The starting design was a 63-residue helical minibinder set against the C-terminal region of the epoxyqueuosine reductase QueH from Termititenax (the sequence here may be just one domain of it). All the structures and effects on binding below came from a prediction model, not from experiments at the bench.

Target sequence: MKSEKLLLHVCCAPCASAVVEKLNADYQLTLLYCNPNIQPEAEYFRRRESVQKLAERYALDLLTPRYAPEPWQAAVQQYAAEPEGGRRCELCFAYRLAWTAEQARDGYAGFATTLSISPHKNLAQINRAGQSAAQKYGGKYWAFDFRSLYQRSVSLAKELGLYRQKYCGCVYGQI

Starting binder: NLLEELKEIYDILYDIRRDLYAEAYGTKDKKEKKKYFKKVKIVAQLLAEVKKMVKEEKERLAQ

Co-folded model of the target and the binder:
């Protein structure tokens, strides 16, 4: 018997695959693909398509807000010169998790993010962003540490043929 | 061309780092886990070097 309704922010399909596999038995999941950081537009839709296939595989609802990278760019551009993992990335997490928290106000017990699976990202920055978003909107952030699922997520992405990206997604991470 | 070759090498190294991270998080033995994280650190340095070479080649081509 699934207990609570959880809004799960999904950064990409590989990350989401192991998290969904873990959580779907215990929660009523809805997936949210809110990633205005991803550029160019073709990459954004390529990743979204892969998330859509994952959602269909598990018969889960997927929310896909309109692609609007310009407000995101405006929010982070003052830290354009910062290295990956610095203040720009912290603002990026805050932007996406604030949007997630706002959506979670209507009909969800709380929210979480697949960002917490990444061994490359700063978990403390992610959790600060989630906690701050929850305070602002009155919701509950599940501060999971999904990093123990990382090996499974790599295996599942290969098994299911999920698109495996080669950069975080923003223009500042492109080579 | 050199830019395409560098980008291909970057993609290969990125996959290697991803697989090393997967081994590090999947390994229970502390000694082996540390060895994997050490390799991750080395590959991350290589990725940074290739990224620098890409930037330099783009600047050269823009002359």
């Amino acid at each position: 018997m699934k207990s609570e309704k959880l809004l799960l922010h999904v950064c990409c399909a590989p990350c989401a695959s192991a998290v969904v596999e873990k959580l779907n038995a215990d929660y009523q999941l809805t997936l949210l693909y809110c990633n205005p950081n991803i550029q160019p537009e073709a990459e954004y839709f390529r990743r979204r398509e892969s998330v859509q296939k994952l959602a269909e595989r598990y018969a889960l609802d997927l929310l896909t807000p309109r692609y609007a990278p310009e407000p995101w760019q405006a929010a982070v551009q003052q830290y354009a010169a910062e290295p990956e993992g610095g203040r720009r990335c912290e603002l990026c997490f805050a932007y996406r998790l604030a949007w997630t928290a706002e959506q979670a106000r209507d009909g969800y017990a709380g929210f979480a993010t697949t960002l917490s699976i990444s061994p490359h990202k700063n978990l403390a920055q992610i959790n600060r962003a989630g906690q701050s978003a929850a305070q602002k909107y009155g919701g509950k952030y599940w501060a999971f540490d999904f990093r123990s699922l990382y090996q499974r997520s790599v295996s599942l992405a290969k098994e299911l043929g999920l698109y495996r990206q080669k950069y975080c997604g923003c223009v500042y991470g492109q080579i | 061309n050199l830019l395409e070759e560098l980008k291909e090498i970057y993609d290969i190294l990125y996959d290697i780092r991803r697989d090393l991270y997967a081994e590090a998080y999947g390994t229970k033995d502390k000694k082996e886990k540390k060895k994997y994280f050490k390799k991750v650190k080395i590959v991350a340095q290589l990725l940074a070097e290739v990224k620098k070479m890409v930037k330099e080649e783009k600047e050269r081509l823009a002359q």

Helix 1 of the binder made most of the contacts. At one end, Y21, A22 and Y25 sat on a patch formed by the target's loop residue P119 and its helical residues R147, Y150, Q151 and V154. The middle faced a basic stretch of the target: D15 formed a salt bridge with K166, D19 paired with K158 and R164, D11 lay against K166, and Y14 covered K166 and Y167. Among these positive charges, binder R18 hydrogen-bonded to the backbone of target Q165. At the other end, the target's terminal I175 was surrounded by K7 and Y10 from helix 1 and K51, V54 and K58 from helix 2.

Each round mutated the parent, meaning the best design up to that point. Mutations are always in the binder, and every target residue mentioned has a number above 63.

Round 1, I12D+D19E+L46Q, was predicted to be advantageous. Positions 12 and 46 had no consistent contact with the target before or after. At position 19, glutamate kept the negative charge on a longer side chain and held the salt bridge to target K158, though the one to R164 was absent in this model. These contacts did not explain the gain, and no single mutation could be credited. All three were carried forward in the new parent.

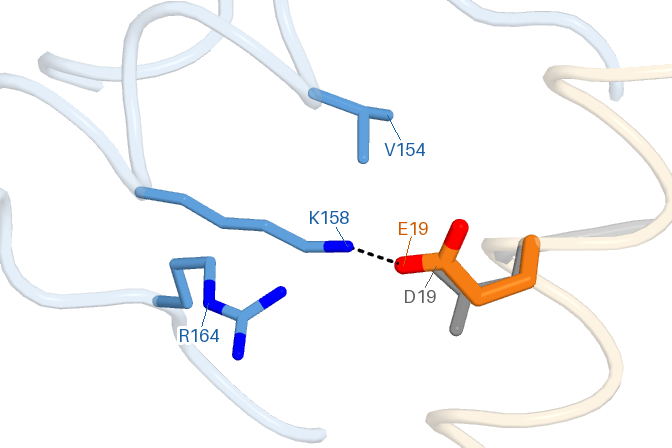
D19E with the old side chain in gray, the new one in orange, and target residues V154, K158 and R164 in blue. In every panel, a dashed line is a polar contact in that particular model; the discussion ignores those that don't recur across predictions.

In round 2, Y14H+E19N+V54A ranked far lower than the parent. H14 stayed against target K166 and hydrogen-bonded to its backbone, but the smaller ring no longer reached Y167. Neutral N19 lost the salt bridge to K158, while A54 still touched I175. A new salt bridge between binder K51 and target E84 evidently did not compensate. The lost aromatic packing and charge pairing were both plausible causes.

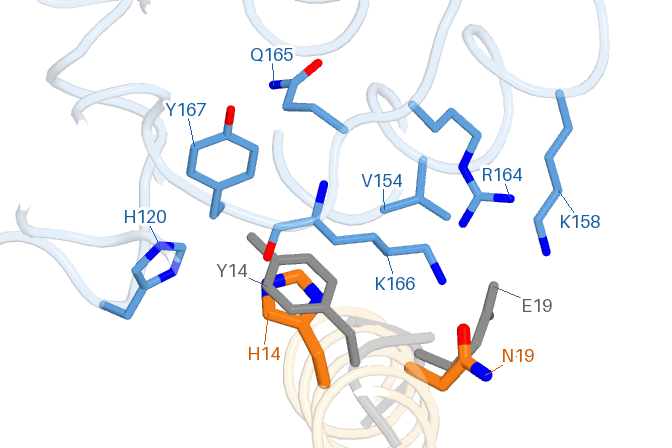
Y14H and E19N, shown with target K158, R164, K166 and Y167.

With R18L+Y25W+K51R in round 3, the modelled interface deteriorated sharply. The binder could no longer be placed reliably, leaving only the parent's contacts to reason from. There, R18 lay against target V154 and R164 and bonded to the Q165 backbone, which a leucine side chain cannot do. Extra bulk at position 25, beside target P119 and R147, or at position 51, beside I175, may also have contributed.

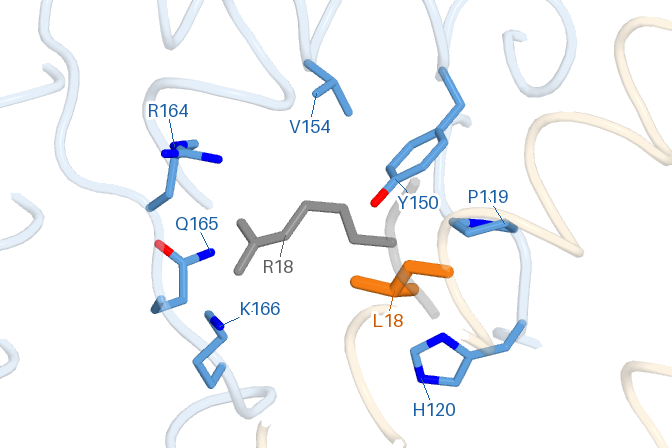
R18L and the surrounding target residues, including V154, R164, Q165 and K166.

Round 4 tried G26N alone, which was expected to reduce affinity greatly. The glycine had only grazed target Q151, and asparagine packed against it. However, the hydrogen bond from the binder's A22 backbone to Q151 disappeared, as did the packing of R18 against target R164. A side chain here probably interfered with the close approach of the helix, so the added contact came at the expense of existing ones.

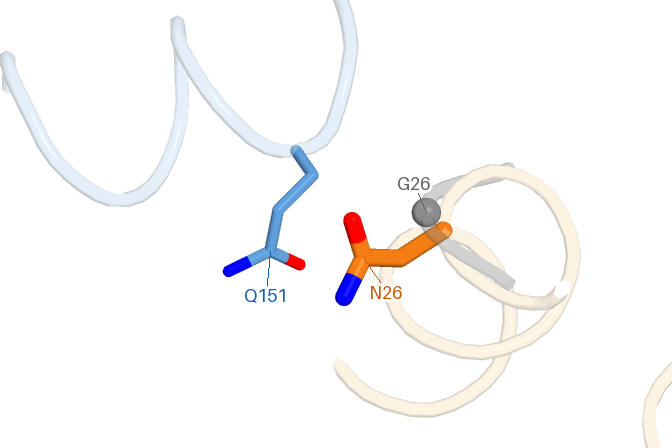
G26N next to target Q151.

Y10L+Y14H+K51V, in round 5, was predicted to be severely damaging, and no trustworthy pose emerged. In the parent, Y10 and K51 both flanked target I175, while Y14 lay over K166 and Y167. Shrinking all three may have left too little surface to hold the target's tail. Y14H had now appeared in two poorly ranked variants, but always with other mutations, so its own share was unknown.

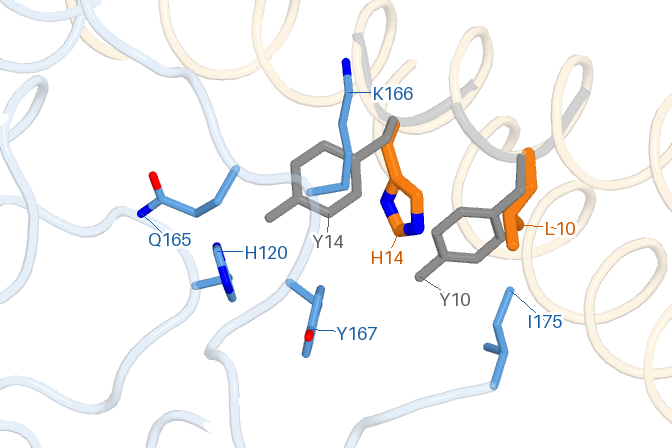
Y14H and Y10L near target K166, Y167 and I175.

Round 6 combined Y10L+D15R+A22V and ranked far lower, with the binder's position on the target left uncertain. D15R put a positive charge where an acid had paired with target K166, likely turning attraction into repulsion. A22V added a branched side chain where alanine fitted against target Y150, Q151 and V154, and Y10L removed a ring from beside I175. Any of these could have mattered.

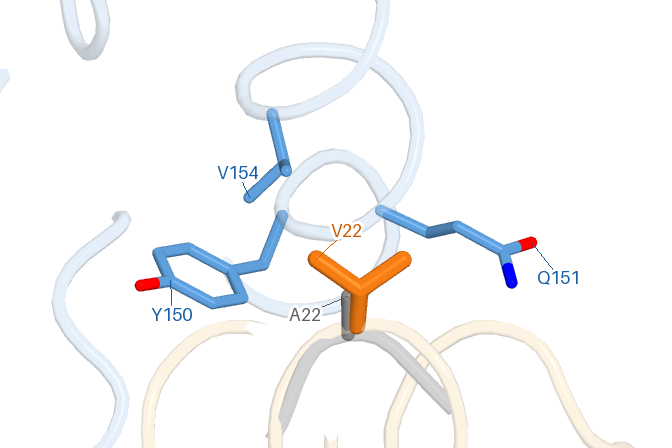
A22V with target Y150, Q151 and V154, the variant superimposed on the parent's pose.

K7I, in round 7, was predicted to be tolerated, ranking about level with the parent. Lysine and isoleucine each made only glancing contact with target I175. A more hydrophobic side chain helps mainly when it becomes buried, and this position seemed too peripheral for that. The parent kept K7.

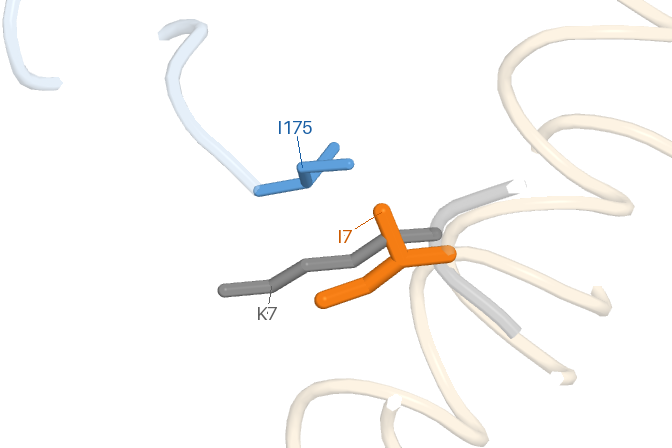
K7I beside target I175.

Round 8 introduced R17K, and the modelled interface was essentially unchanged in rank. Arginine had just brushed target H120, whereas lysine rested against it, and binder Y21 gained a hydrogen bond to the backbone of target P119. The swap preserved the charge, and the extra contacts brought no clear benefit, so it was not carried forward.

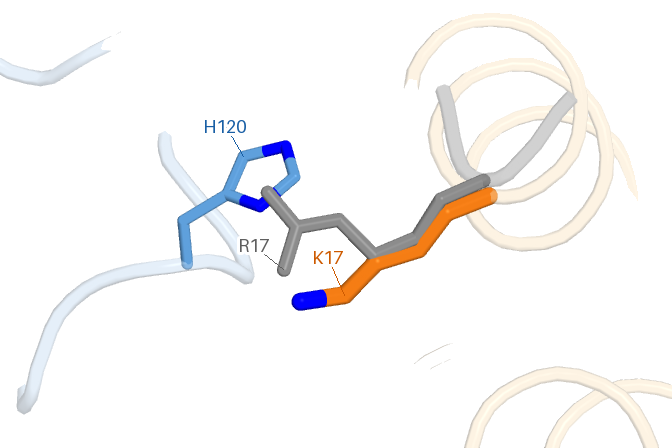
R17K beside target H120.

In round 9, D15K+Y21W+Y25I was expected to reduce affinity substantially. No dependable binding arrangement was found. As in round 6, a basic residue replaced the acidic partner of target K166. Two tyrosines changed as well: Y21, which had fitted against target P119, H120 and Y150, became bulkier, and Y25 lost the ring that had lain against P119 and R147. Charge repulsion and poor shape fit were both reasonable suspects.

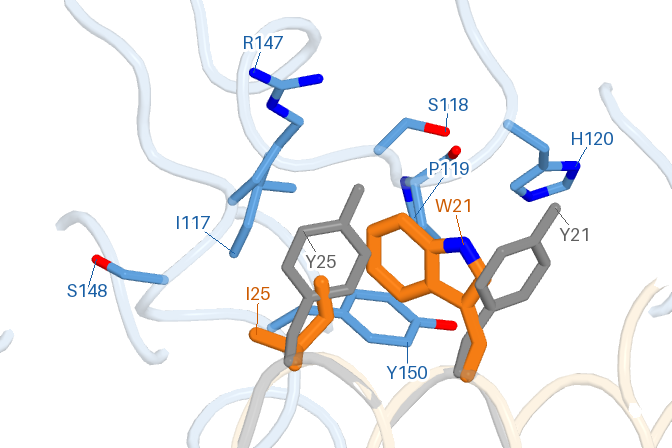
Y21W and Y25I among target P119, H120, R147 and Y150, with the variant overlaid on the parent's pose.

Round 10 tested G26H, which ranked far lower. Histidine both packed against target Q151 and hydrogen-bonded to it, and binder R18 picked up contact with Y150, but A22 came away from target V154. As with asparagine, a side chain at position 26 gained a contact while disturbing A22, one helical turn away. Together, the two results suggested that glycine left the room this end of the helix needed to seat properly.

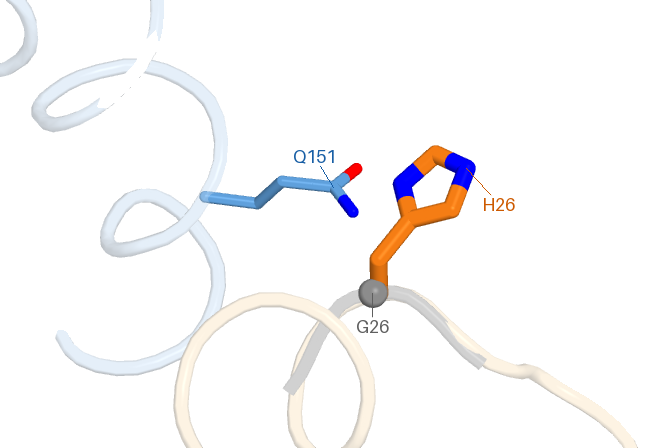
G26H next to target Q151.

The single mutation Y25K in round 11 was predicted to be highly damaging. It was enough by itself to leave the binder without a reliable pose. Tyrosine had rested against target P119 and R147, and a flat aromatic face suits both a proline ring and an arginine side chain. Lysine presumably lost that packing while bringing a positive charge close to R147.

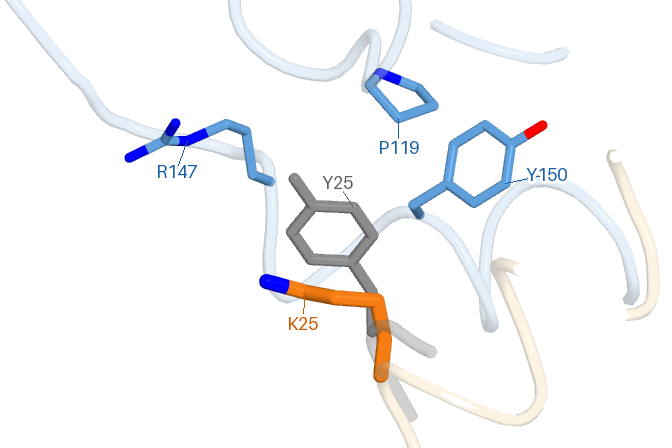
Y25K with target P119, R147 and Y150.

With Y21Q in round 12, the modelled interface deteriorated, though less severely than with Y25K. Glutamine still touched target P119 and Y150 and replaced the packing against H120 with a hydrogen bond, while binder Y25 gained contact with Y150. The same neighbours were therefore engaged, but a flexible polar side chain probably filled the space less well than the ring had.

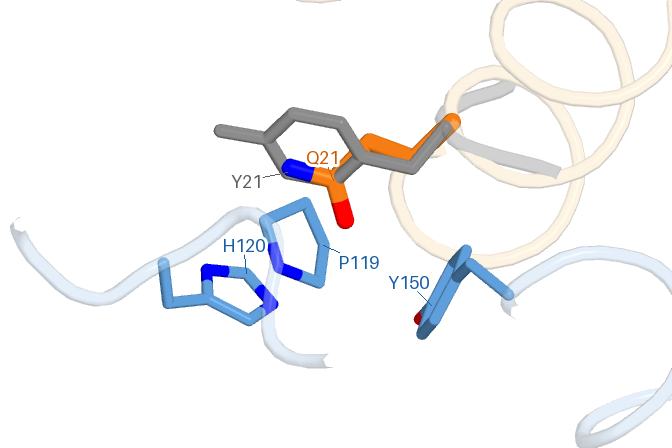
Y21Q with target P119, H120 and Y150.

Round 13 tested Y10W, which was expected to enhance affinity. Tryptophan kept the contact with target I175 and added a hydrogen bond to the backbone of K166. The indole offers a broad nonpolar face along with an NH donor, so it plausibly held two parts of the target's tail at once. This variant became the parent, with W10 joining the round 1 mutations.

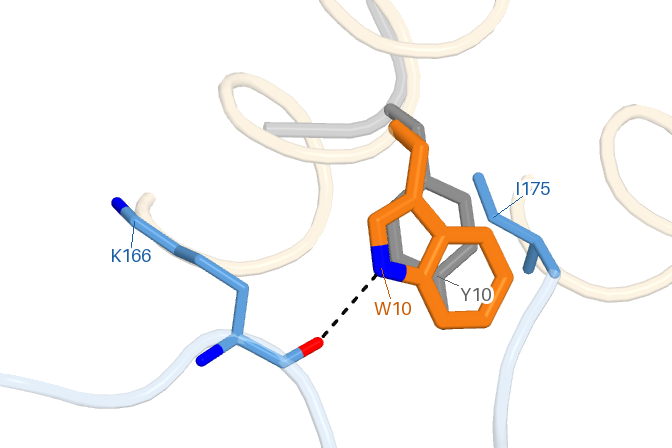
Y10W with target K166 and I175.

Against that parent, W10V+Y21F+A22V ranked far lower in round 14. V10 still touched target I175 but lost the bond to K166. F21 kept the tyrosine's packing partners, and V22 kept the alanine's, although its backbone no longer bonded to target Q151. Elsewhere, binder R18 lost its hold on R164 and Q165, and K51 lost a hydrogen bond that the parent made to the target's Y172 backbone, while R17 gained contact with H120. Much of the packing survived, which pointed to the lost hydrogen bonds as a likely cost.

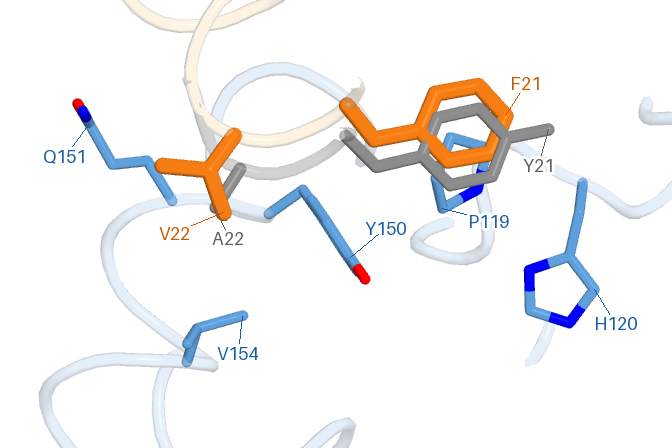
A22V and Y21F facing target P119, H120, Y150, Q151 and V154.

Round 15, W10Y+R18W+Y21V, was predicted to be strongly damaging. W18 spread across target V154, A157, K158 and R164 and hydrogen-bonded to Y150, but gave up arginine's bond to the Q165 backbone. Y10 lacked the bond to K166, and V21 fell short of H120. Binder D15 and R17 gained contacts, whereas D11, Y14 and K51 lost some. Removing a positive charge from beside the target's basic residues did not rescue this combination, although R18W could not be judged separately, particularly with the round 13 gain also undone.

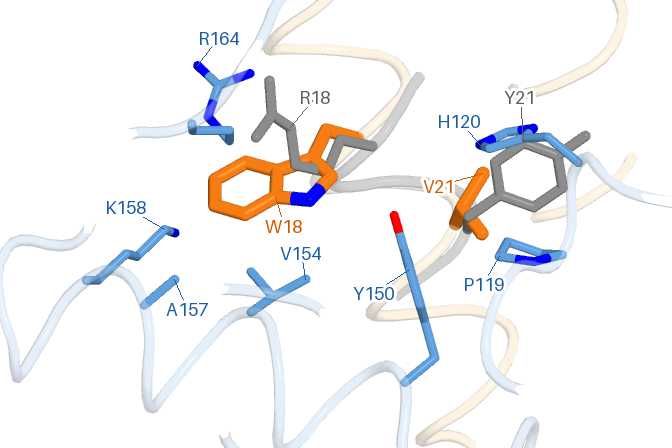
R18W and Y21V with target P119, H120, Y150, V154, A157, K158 and R164.

In round 16, W10V was made on its own, and the modelled interface deteriorated markedly. Valine remained against target I175 but had no side-chain donor for the K166 backbone. The effects also spread, as binder R18 left target R164 and K51 lost its bond to Y172. This suggested that the large ring helped position other parts of the interface. It also meant that W10V might account for much of round 14, so that result said little about Y21F or A22V individually.

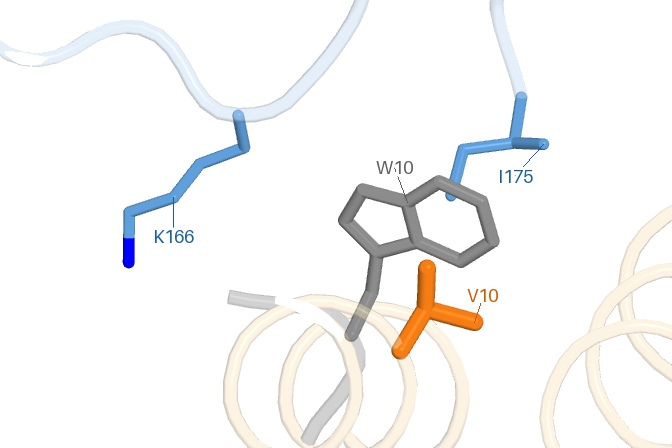
W10V with target K166 and I175.

R18I+Y21F+A22M, in round 17, was expected to reduce affinity by a wide margin. I18 lost the arginine's contacts and only skimmed target Y150. M22, despite being larger than alanine, made just marginal contact with Y150 and Q151, and F21 kept P119 and H120 but lost Y150. Binder Y14 also left target Y167, and the salt bridge from E19 to K158 broke. One reading was that the helix shifted because methionine did not fit and the anchor at position 18 was gone.

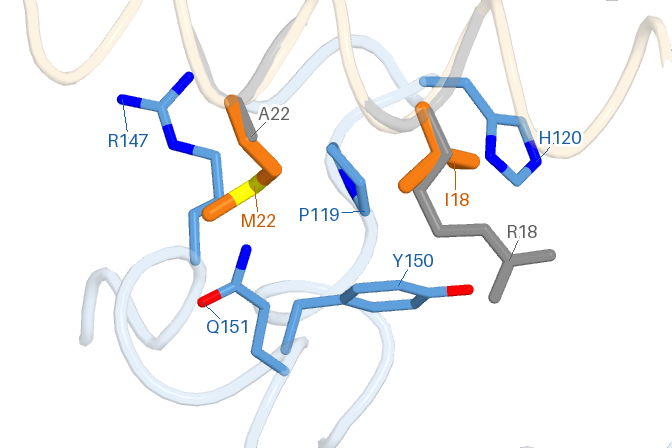
R18I and A22M near target P119, H120, Y150 and Q151, with the parent binder superimposed on the variant's pose.

Round 18 brought Y21L+K51I+V54L, which ranked far lower. L21 retained target P119 and Y150 but not H120. I51 and L54 both stayed against I175, though isoleucine could not reproduce lysine's bond to the Y172 backbone. Binder W10 now touched K166 without hydrogen-bonding to it, and Y14 lost Y167, while D11 gained a salt bridge and a backbone hydrogen bond with K166. The more hydrophobic surroundings of I175 may have rearranged the tail, but losing the ring at position 21 could equally have been responsible.

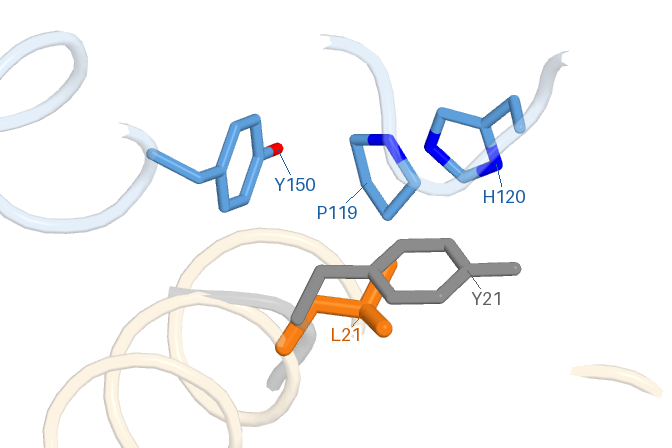
Y21L with target P119, H120 and Y150.

The best design overall was the one from round 13, carrying Y10W+I12D+D19E+L46Q. It ranked far higher than the start, and its interface was predicted with confidence. In the final model, E19 paired with both K158 and R164 of the target.

Final binder: NLLEELKEIWDDLYDIRRELYAEAYGTKDKKEKKKYFKKVKIVAQQLAEVKKMVKEEKERLAQ

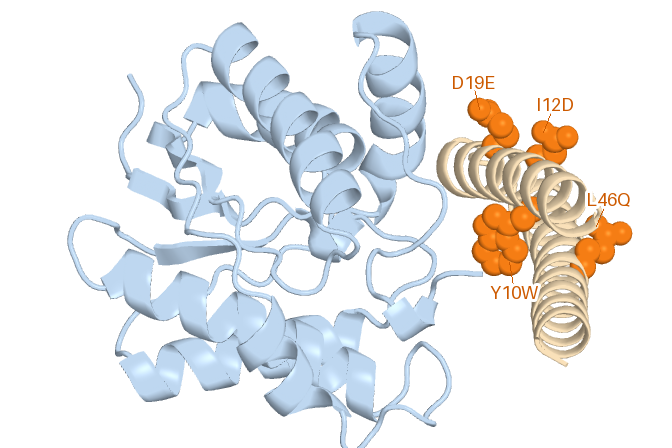
The whole final complex, with the target in pale blue, the binder in pale orange, and the side chains changed by Y10W+I12D+D19E+L46Q as orange spheres.

For this target, the predictions favored a helix with aromatic packing at both ends of the contact and acids facing the basic stretch between. At the target's tail, tryptophan was the best residue tried at binder position 10, where it covered I175 and bonded to the K166 backbone. At the patch around target P119, single mutations supported keeping the tyrosines at 21 and especially 25, along with glycine at 26. The evidence elsewhere came from combined mutations and was less direct. It favored Y14 over target K166 and Y167, acids at 15 and 19 opposite K166, K158 and R164, a small alanine at 22, and R18 and K51 as donors to the backbone of Q165 and Y172.

Binder positions 7 and 17 each tolerated the one substitution tried. The predictions disfavored a small side chain at 10, flexible polar replacements for the tyrosines at 21 and 25, and added bulk at 26. More tentatively, they also argued against bulk at 22, positive charge at 15, and trading the hydrogen bond donors at 18 and 51 for hydrophobic residues.